# Designing a nanobody against a plasmid stabilization system protein

The target was a plasmid stabilization system protein from Clostridium thermobutyricum.

Target sequence: MSIDVKFSDHAIERVKKRLGLNKKALERHIVKVVSDGVRFDELKGKLKQYATSLYYRKNIYPKIIVYNRFIYLFDDENVLITICYVPSELIKSADQQQKYKIKKVV

Starting nanobody, numbered sequentially along the chain: DVQLVESGGGVVQPGGSLRLSCVASGYAISNLFIGWYRQAPGKEREKVAHIAFNGGTGYADSAKGRFTISRDESKNTVYLQMNSLRPEDTAAYYCRASTGSNFPLYWGQGTLVTVSS

Predicted starting complex, target first:
Amino acid sequence: MSIDVKFSDHAIERVKKRLGLNKKALERHIVKVVSDGVRFDELKGKLKQYATSLYYRKNIYPKIIVYNRFIYLFDDENVLITICYVPSELIKSADQQQKYKIKKVV
Amino acid sequence: DVQLVESGGGVVQPGGSLRLSCVASGYAISNLFIGWYRQAPGKEREKVAHIAFNGGTGYADSAKGRFTISRDESKNTVYLQMNSLRPEDTAAYYCRASTGSNFPLYWGQGTLVTVSS
């Protein structure tokens, strides 16, 4: 599955700082995020509430994916704008929802 | 699948008004991020306005103060009210939806607006 995802300069900097990935590695990584990540409409519970608060606060990130304890924020043109950590109190929930998503993938 | 059908375009004199409609099917519009875009002949397509899932709105500078985006959830429809129209507003107007979860963007086929005397 080939998804043409573009990256803002801010996203590249954040990914390098927080994940240690250069742009080429990010290009490979984002394919996994889009494929395997828990999408906004699949989120449940307090993790959904937290993701919703990010959306309402910014009003420019219509796509949100949670993958491997990070939250990926995309604009309405599928540009990755930034990433955020999953709050520590929600990590267990994020791990559980990630595990469920992988088992459910068609 | 999200399907979008625009309507409301036509010919209007400078200073006039038009209301464009974008009827969505396949999703409730409260679950869509919807934008209006336009493309004049020989020019690149440009964003005009958007309405987010929570009802929050945004406008391009060229539209601010003259255009209003709104939605009616009972009709699953997004509107673009265009006032004080100018010849430079002449373009094909397109509605575009994003679902917040799926990566494909969904476009309507467009409606033509002509502002001339």

All structures and binding outcomes described here were computed predictions, not measurements.

## The CDR loops

Variant 1 introduced G56N in CDR2 and G100N and F103W in CDR3. The old residues had no assignable contacts, because the starting nanobody could not be placed reliably. Predicted affinity rose greatly, making this the best design so far. Trp103 lay against the target's Ile3, Val34, Lys63, Phe74 and Asn78, with a backbone hydrogen bond to Asn78. Asn100 met the target's Phe40 and Tyr55, while Asn56 only grazed its Asn59. The large indole plausibly anchored the loop on a mostly hydrophobic patch, although its contribution was not isolated.

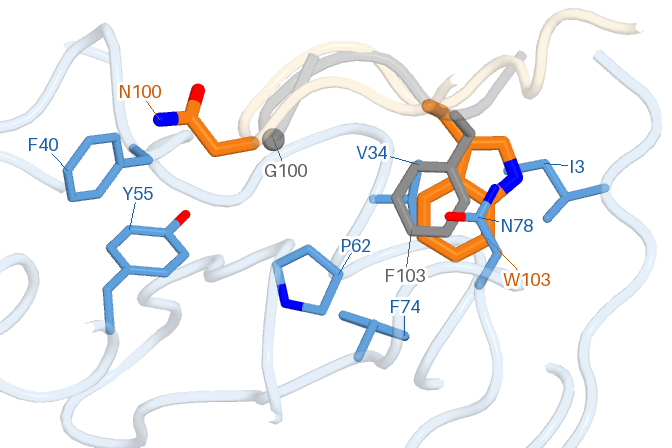
F103W and G100N near the target's Ile3, Val34, Phe40, Tyr55 and Phe74, with old side chains gray, new ones orange and target residues blue. These views use one predicted model apiece and draw its polar contacts as dashes; only those that persist from model to model count as bonds in the text.

Variant 2 combined F33L in CDR1, A52N in CDR2 and S101N. Phe33 had touched the target's Pro62 and Asp76, Ala52 had brushed its Asn59, and Ser101 had hydrogen-bonded to its Asp41. The set was predicted to be severely damaging and was dropped. No reliable complex emerged, leaving no contacts to explain why.

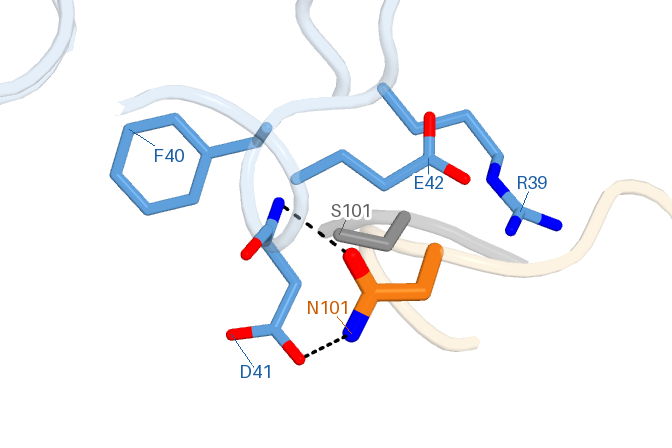
S101N beside the target's Arg39, Phe40 and Asp41.

Variant 3 carried F53I, R96Y and S101G. Phe53 had rested on the target's Tyr55 and Pro62, Arg96 had formed salt bridges with its Asp76 and Glu77, and Ser101 had bonded to its Asp41. The calculation strongly disfavored the variant and found no dependable binding mode. Removing a positive charge and a hydroxyl from acidic partners was a possible cause.

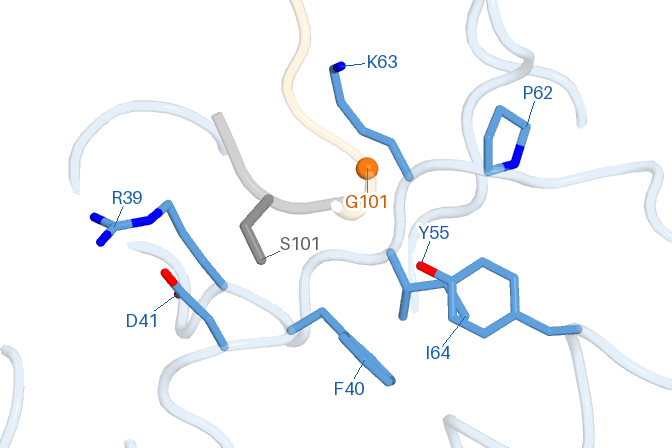
S101G overlaid on the earlier design's pose, near the target's Arg39, Phe40 and Asp41.

## CDR3 and the target's charged residues

Variant 4 made the replacements F53D, S98T and N102T. Phe53 had covered the target's Tyr55 and Pro62, Ser98 had skimmed its Pro62, Lys63 and Asp76, and the backbone of Asn102 had bonded to its Lys63. Predicted affinity rose, and all three were carried forward. Asp53 hydrogen-bonded to the target's Tyr55, Thr98 bonded to its Lys63 and touched its Asp76, and Thr102 kept the backbone bond. The added polar contacts may have outweighed the loss of the salt bridge from Arg96 to the target's Glu77.

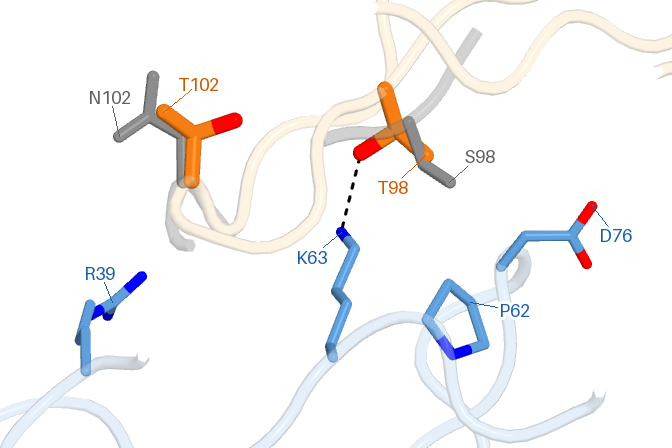
S98T and N102T near the target's Pro62, Lys63 and Asp76.

Variant 5 tested A52I, S101N and L105D. Ala52 had lacked a steady partner, Ser101 had bonded to the backbone of the target's Asp41, and Leu105 had leaned on its Glu77 and Asn78. Predicted affinity fell sharply, with no credible pose. Asp105 would have brought negative charge toward the target's Asp76 and Glu77, suggesting repulsion.

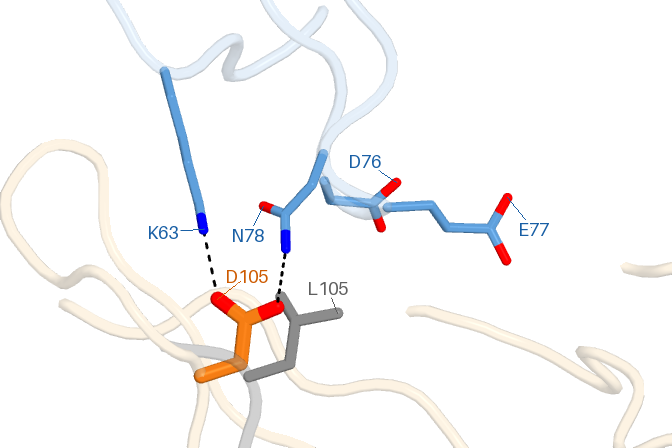
L105D near the target's Asp76, Glu77 and Asn78.

In variant 6 the replacements were N56I, T98D and W103V. Asn56 had been at the fringe by the target's Asn59, Thr98 had bonded to its Lys63, and Trp103 had covered its hydrophobic patch. The calculation strongly disfavored this set and could not settle on a complex. Valine was probably too small for the patch, and Asp98 may have been repelled by the target's Asp76.

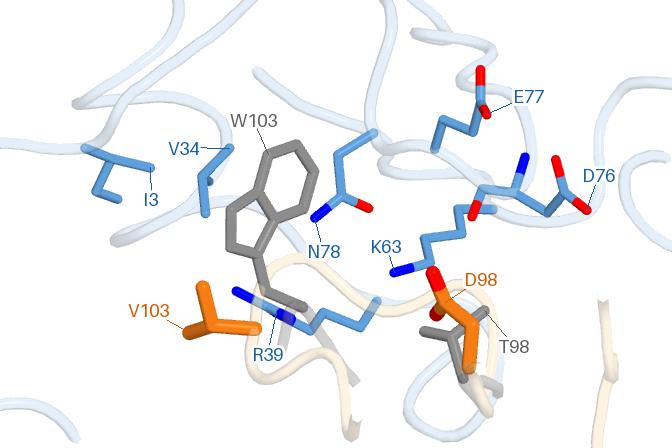
W103V and T98D overlaid on the earlier design's pose, near the target's Ile3, Val34, Lys63 and Asp76.

Variant 7 brought together N56L, T98V and S101R, at positions that had faced the target's Asn59, Lys63 and Asp41, respectively. It was predicted to be damaging. Leu56 made firmer contact with the target's Asn59, and Arg101 formed a salt bridge with its Asp41, but the hydrogen bonds of Thr98 and Ser101 disappeared. Valine resembles threonine in shape but lacks the hydroxyl, which may have mattered beside the target's Lys63.

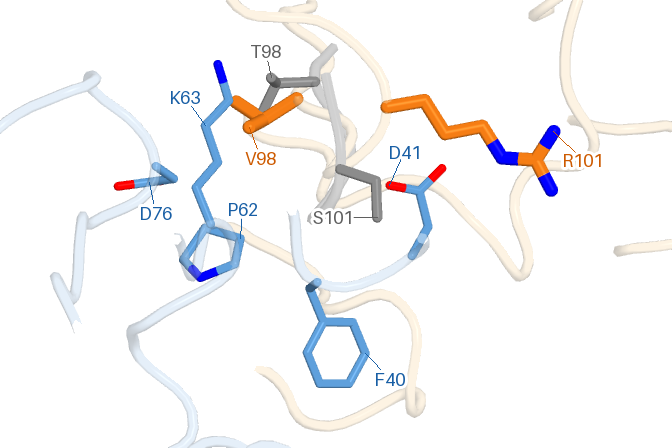
T98V and S101R near the target's Asp41, Pro62, Lys63 and Asp76.

Variant 8 shortened three side chains through T98S, T102S and W103F. Both threonines had bonded to the target's Lys63, and Trp103 had occupied the hydrophobic patch. A large fall in affinity was predicted. Ser98 switched its bond to the backbone of the target's Asp76, while Ser102 kept its backbone bond. Phe103 stayed on the patch and even reached the target's Val5 and Ile65, so a wider set of neighbors did not guarantee a better design.

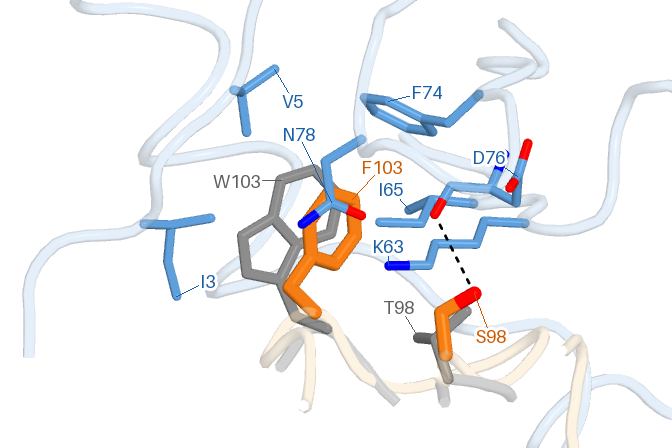
W103F and T98S near the target's Ile3, Val5, Lys63, Ile65, Phe74 and Asp76.

Variant 9 consisted of N56W, R96D and S101K. Asn56 had grazed the target's Asn59, Arg96 had paired with its Asp76, and Ser101 had bonded to its Asp41. The calculation disfavored it heavily and gave no trustworthy placement. The charge reversal at position 96 was a likely contributor, turning attraction into repulsion.

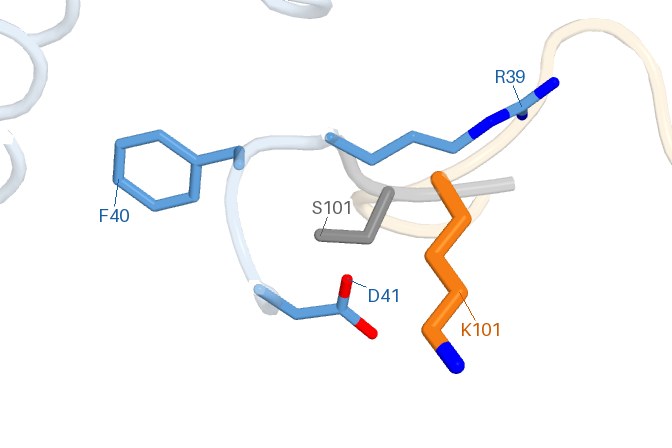
S101K overlaid on the earlier design's pose, beside the target's Arg39, Phe40 and Asp41.

Variant 10 exchanged serines and threonines with T98S, S101T and T102S. The old threonines had bonded to the target's Lys63, and the serine to its Asp41. Predicted affinity fell. Thr101 bonded through its backbone to the target's Arg39 instead, and Ser102 kept its bond, but Ser98 again let go of the target's Lys63. The methyl group of Thr98 may have helped orient its hydroxyl.

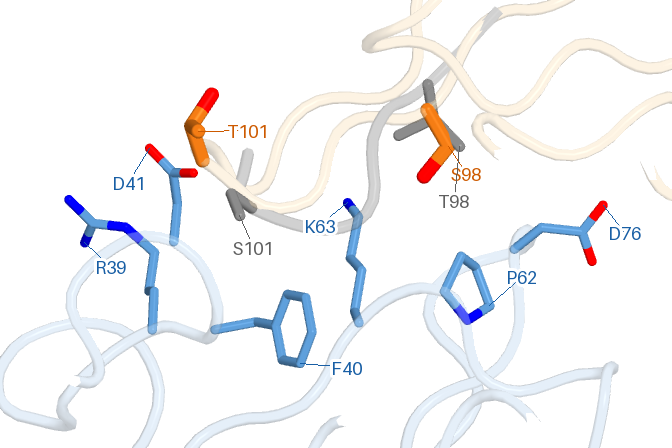
T98S and S101T near the target's Arg39, Asp41, Lys63 and Asp76.

Variant 11 contained R96Y, P104I and L105E. Arg96 had paired with the target's Asp76, Pro104 had brushed its Lys63, and Leu105 had contacted its Glu77 and Asn78. These replacements were predicted to be very damaging, and the pose became uncertain. Losing a positive charge while adding a negative one probably suited this acidic loop poorly.

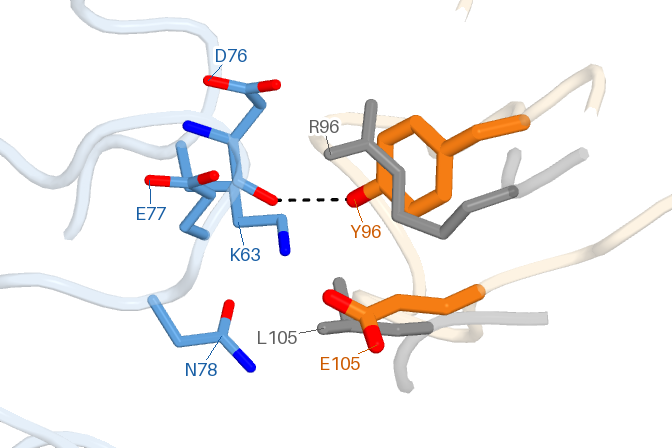
L105E and R96Y near the target's Asp76, Glu77 and Asn78.

## The surface around the target's Tyr55 and Pro62

Variant 12 combined F33Y, D53F and N100G. Phe33 had lain on the target's Tyr55 and Pro62, Asp53 had bonded to its Tyr55, and Asn100 had touched its Phe40. The calculation disfavored the combination. Tyr33 contacted the target's Pro62 and Asp76, Phe53 covered its Tyr55 without a hydrogen bond, and Gly100 made only faint contact. The unchanged Thr98 and Ser101 lost their bonds to the target's Lys63 and Asp41, perhaps because glycine loosened the loop.

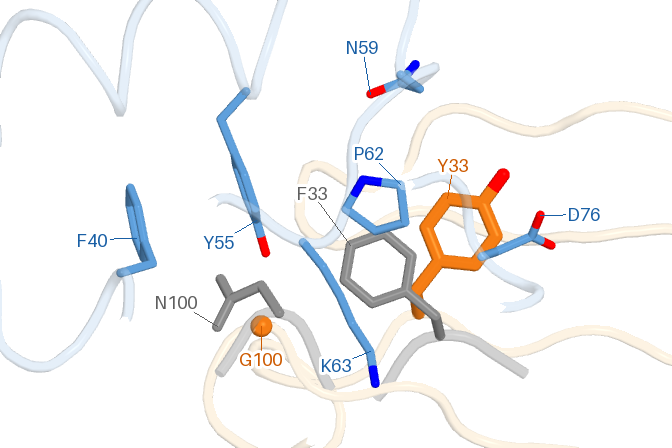
F33Y and N100G near the target's Phe40, Tyr55, Pro62 and Asp76.

Variant 13 used D53F, N100P and W103F, whose original residues had met the target's Tyr55, Phe40 and hydrophobic patch, respectively. Predicted affinity dropped steeply. Pro100 still touched the target's Phe40 and gained a backbone bond with its Ile64, while Phe53 gave up the hydrogen bond to its Tyr55. Phe103 sat much as in variant 8. The two poor results hinted that the patch preferred tryptophan, though the contacts did not show why.

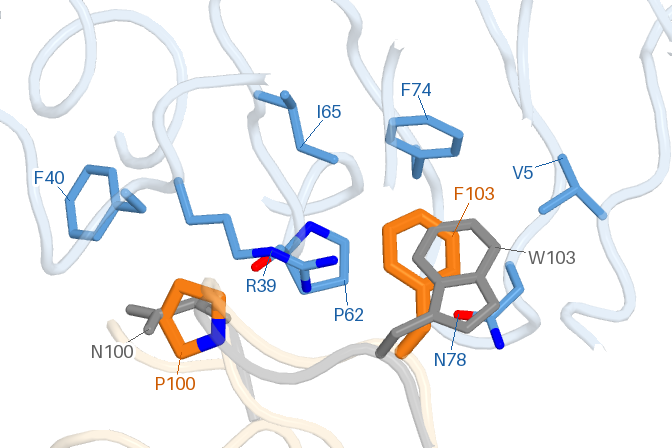
W103F and N100P near the target's Val5, Phe40, Ile65 and Phe74.

Variant 14 introduced D53N, R96Y and L105N. Asp53 had bonded to the target's Tyr55, Arg96 had paired with its Asp76, and Leu105 had rested on its Glu77 and Asn78. The variant was strongly disfavored by the calculation. Asn53 kept its bond, Tyr96 hydrogen-bonded to the target's Asp76, and Asn105 bonded to its Lys63 and Asp76. However, the salt bridge and the backbone bonds of Trp103 were gone, and the new neutral interactions apparently could not compensate.

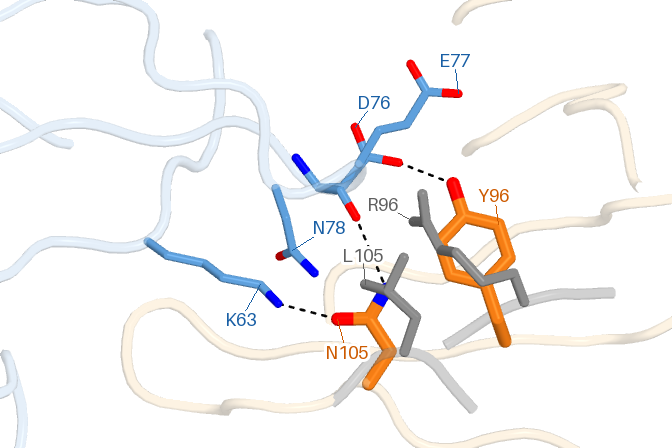
L105N and R96Y near the target's Lys63, Asp76, Glu77 and Asn78.

Variant 15 carried D53K, N54I and S101N. Asp53 had bonded to the target's Tyr55, Asn54 had skimmed its Tyr56 and Asn59, and Ser101 had bonded to its Asp41. The set was predicted to be damaging. Asn101 preserved the serine's contacts and Ile54 settled against the target's Tyr56, but Lys53 hardly reached its Tyr55 and Asn100 left its Phe40. The missing hydrogen bond at position 53 was one plausible cost.

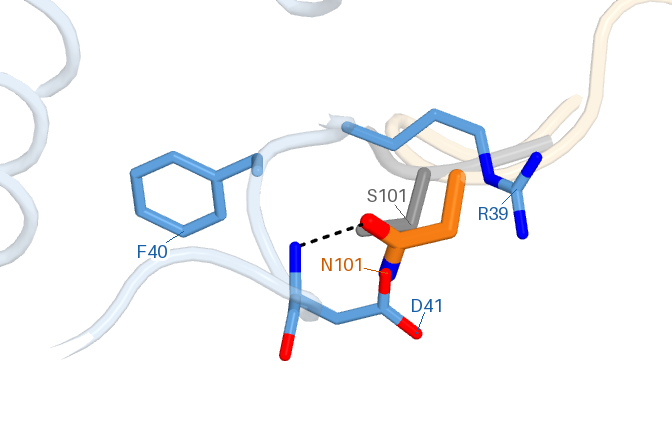
S101N next to the target's Arg39, Phe40 and Asp41.

Variant 16 tested F33H, W103Y and P104M. Phe33 had touched the target's Tyr55 and Pro62, Trp103 had covered the hydrophobic patch, and Pro104 had grazed the target's Lys63. Predicted affinity fell greatly, and no convincing complex remained. Tyrosine's hydroxyl may have suited the patch poorly, and removing proline may have relaxed the neighboring backbone.

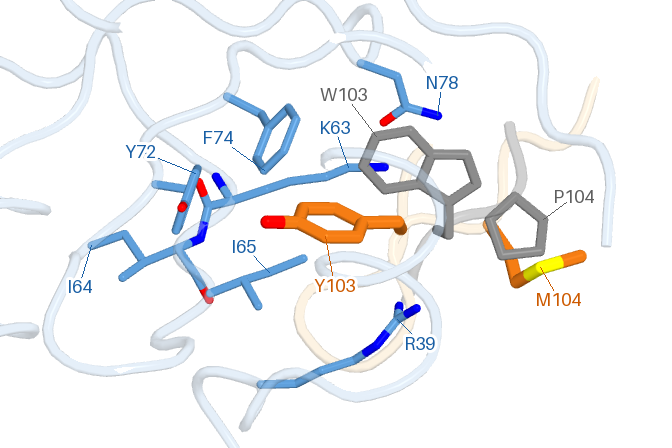
W103Y and P104M overlaid on the earlier design's pose, near the target's Lys63, Ile65, Phe74 and Asn78.

Variant 17 applied F33L, A52N and S101N to the best design so far, variant 4. Phe33 had lain on the target's Tyr55 and Pro62, Ala52 had no steady contact, and Ser101 had bonded to its Asp41. The set was predicted to be advantageous and was kept. Leu33 fitted against the target's Pro62, Lys63 and Asp76, and Asn52 bonded to the backbone of its Asn59. Asn101 retained the bond to the target's Asp41 and added one to its Arg39, while Asn100 bonded to the backbone of its Pro62. These added bonds may explain the gain. The same replacements had fared very badly in variant 2, so their effect evidently depended on the residues at positions 53, 98 or 102.

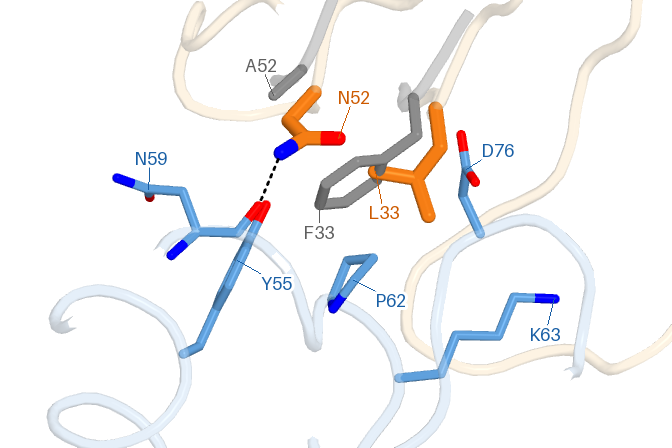
F33L and A52N near the target's Tyr55, Asn59, Pro62, Lys63 and Asp76.

Variant 18 made L33E, D53N and T98I in that new background. Leu33 had contacted the target's Pro62, Lys63 and Asp76, Asp53 had bonded to its Tyr55, and Thr98 had bonded to its Lys63. The calculation strongly disfavored the variant and could not place it reliably. Glu33 would have put negative charge near the target's Asp76, and Ile98 had no hydroxyl to offer, either of which could have contributed.

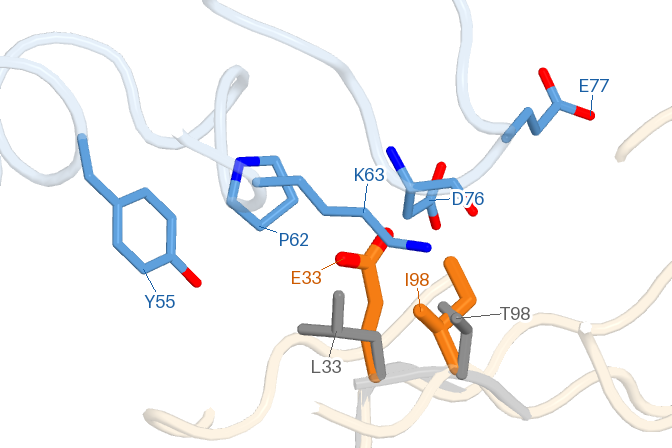
L33E and T98I overlaid on the earlier design's pose, near the target's Pro62, Lys63 and Asp76.

## The interface as a whole

The best design overall was variant 17, which accumulated the replacements of variants 1, 4 and 17. It had a confidently modelled interface and far higher predicted affinity than the start.

Final nanobody: DVQLVESGGGVVQPGGSLRLSCVASGYAISNLLIGWYRQAPGKEREKVAHINDNGNTGYADSAKGRFTISRDESKNTVYLQMNSLRPEDTAAYYCRATTNNTWPLYWGQGTLVTVSS

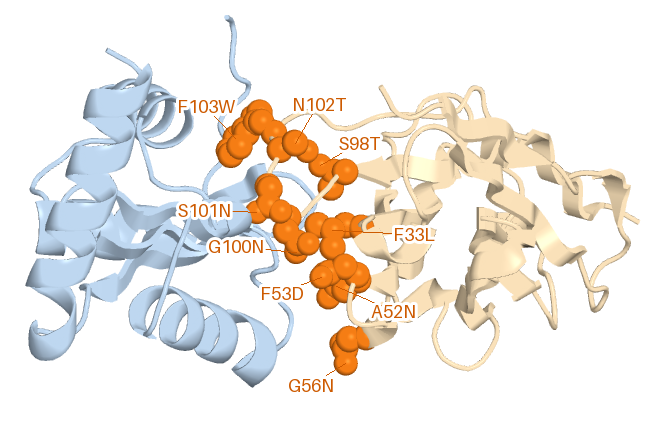
The final complex, with the target pale blue, the binder pale orange and side chains that differ from the start shown as orange spheres.

Because replacements always came in groups, the preferences at single positions remained inferences. In CDR3, the predictions favored tryptophan at 103 on the target's Ile3, Val34 and Phe74, arginine at 96 against its Asp76, and threonine at 98 for a hydrogen bond to its Lys63. Small polar residues at 100 to 102 supplied bonds that involved the backbone of one partner or the other.

Outside CDR3, the predictions favored leucine at 33 on the target's Pro62, together with aspartate at 53 for its Tyr55 and asparagine at 52 for its Asn59. The unchanged framework residues Tyr37 and Lys47 engaged the target's Glu77 and Asp76.

The calculations disfavored variants that put acidic side chains at 33, 96, 98 or 105, all near the target's Asp76 and Glu77. They also disfavored those with a smaller residue at 103, no hydroxyl at 98, or a long basic side chain at 101. Overall, they favored a large aromatic anchor supported by short polar side chains, with positive charge facing the target's acidic loop.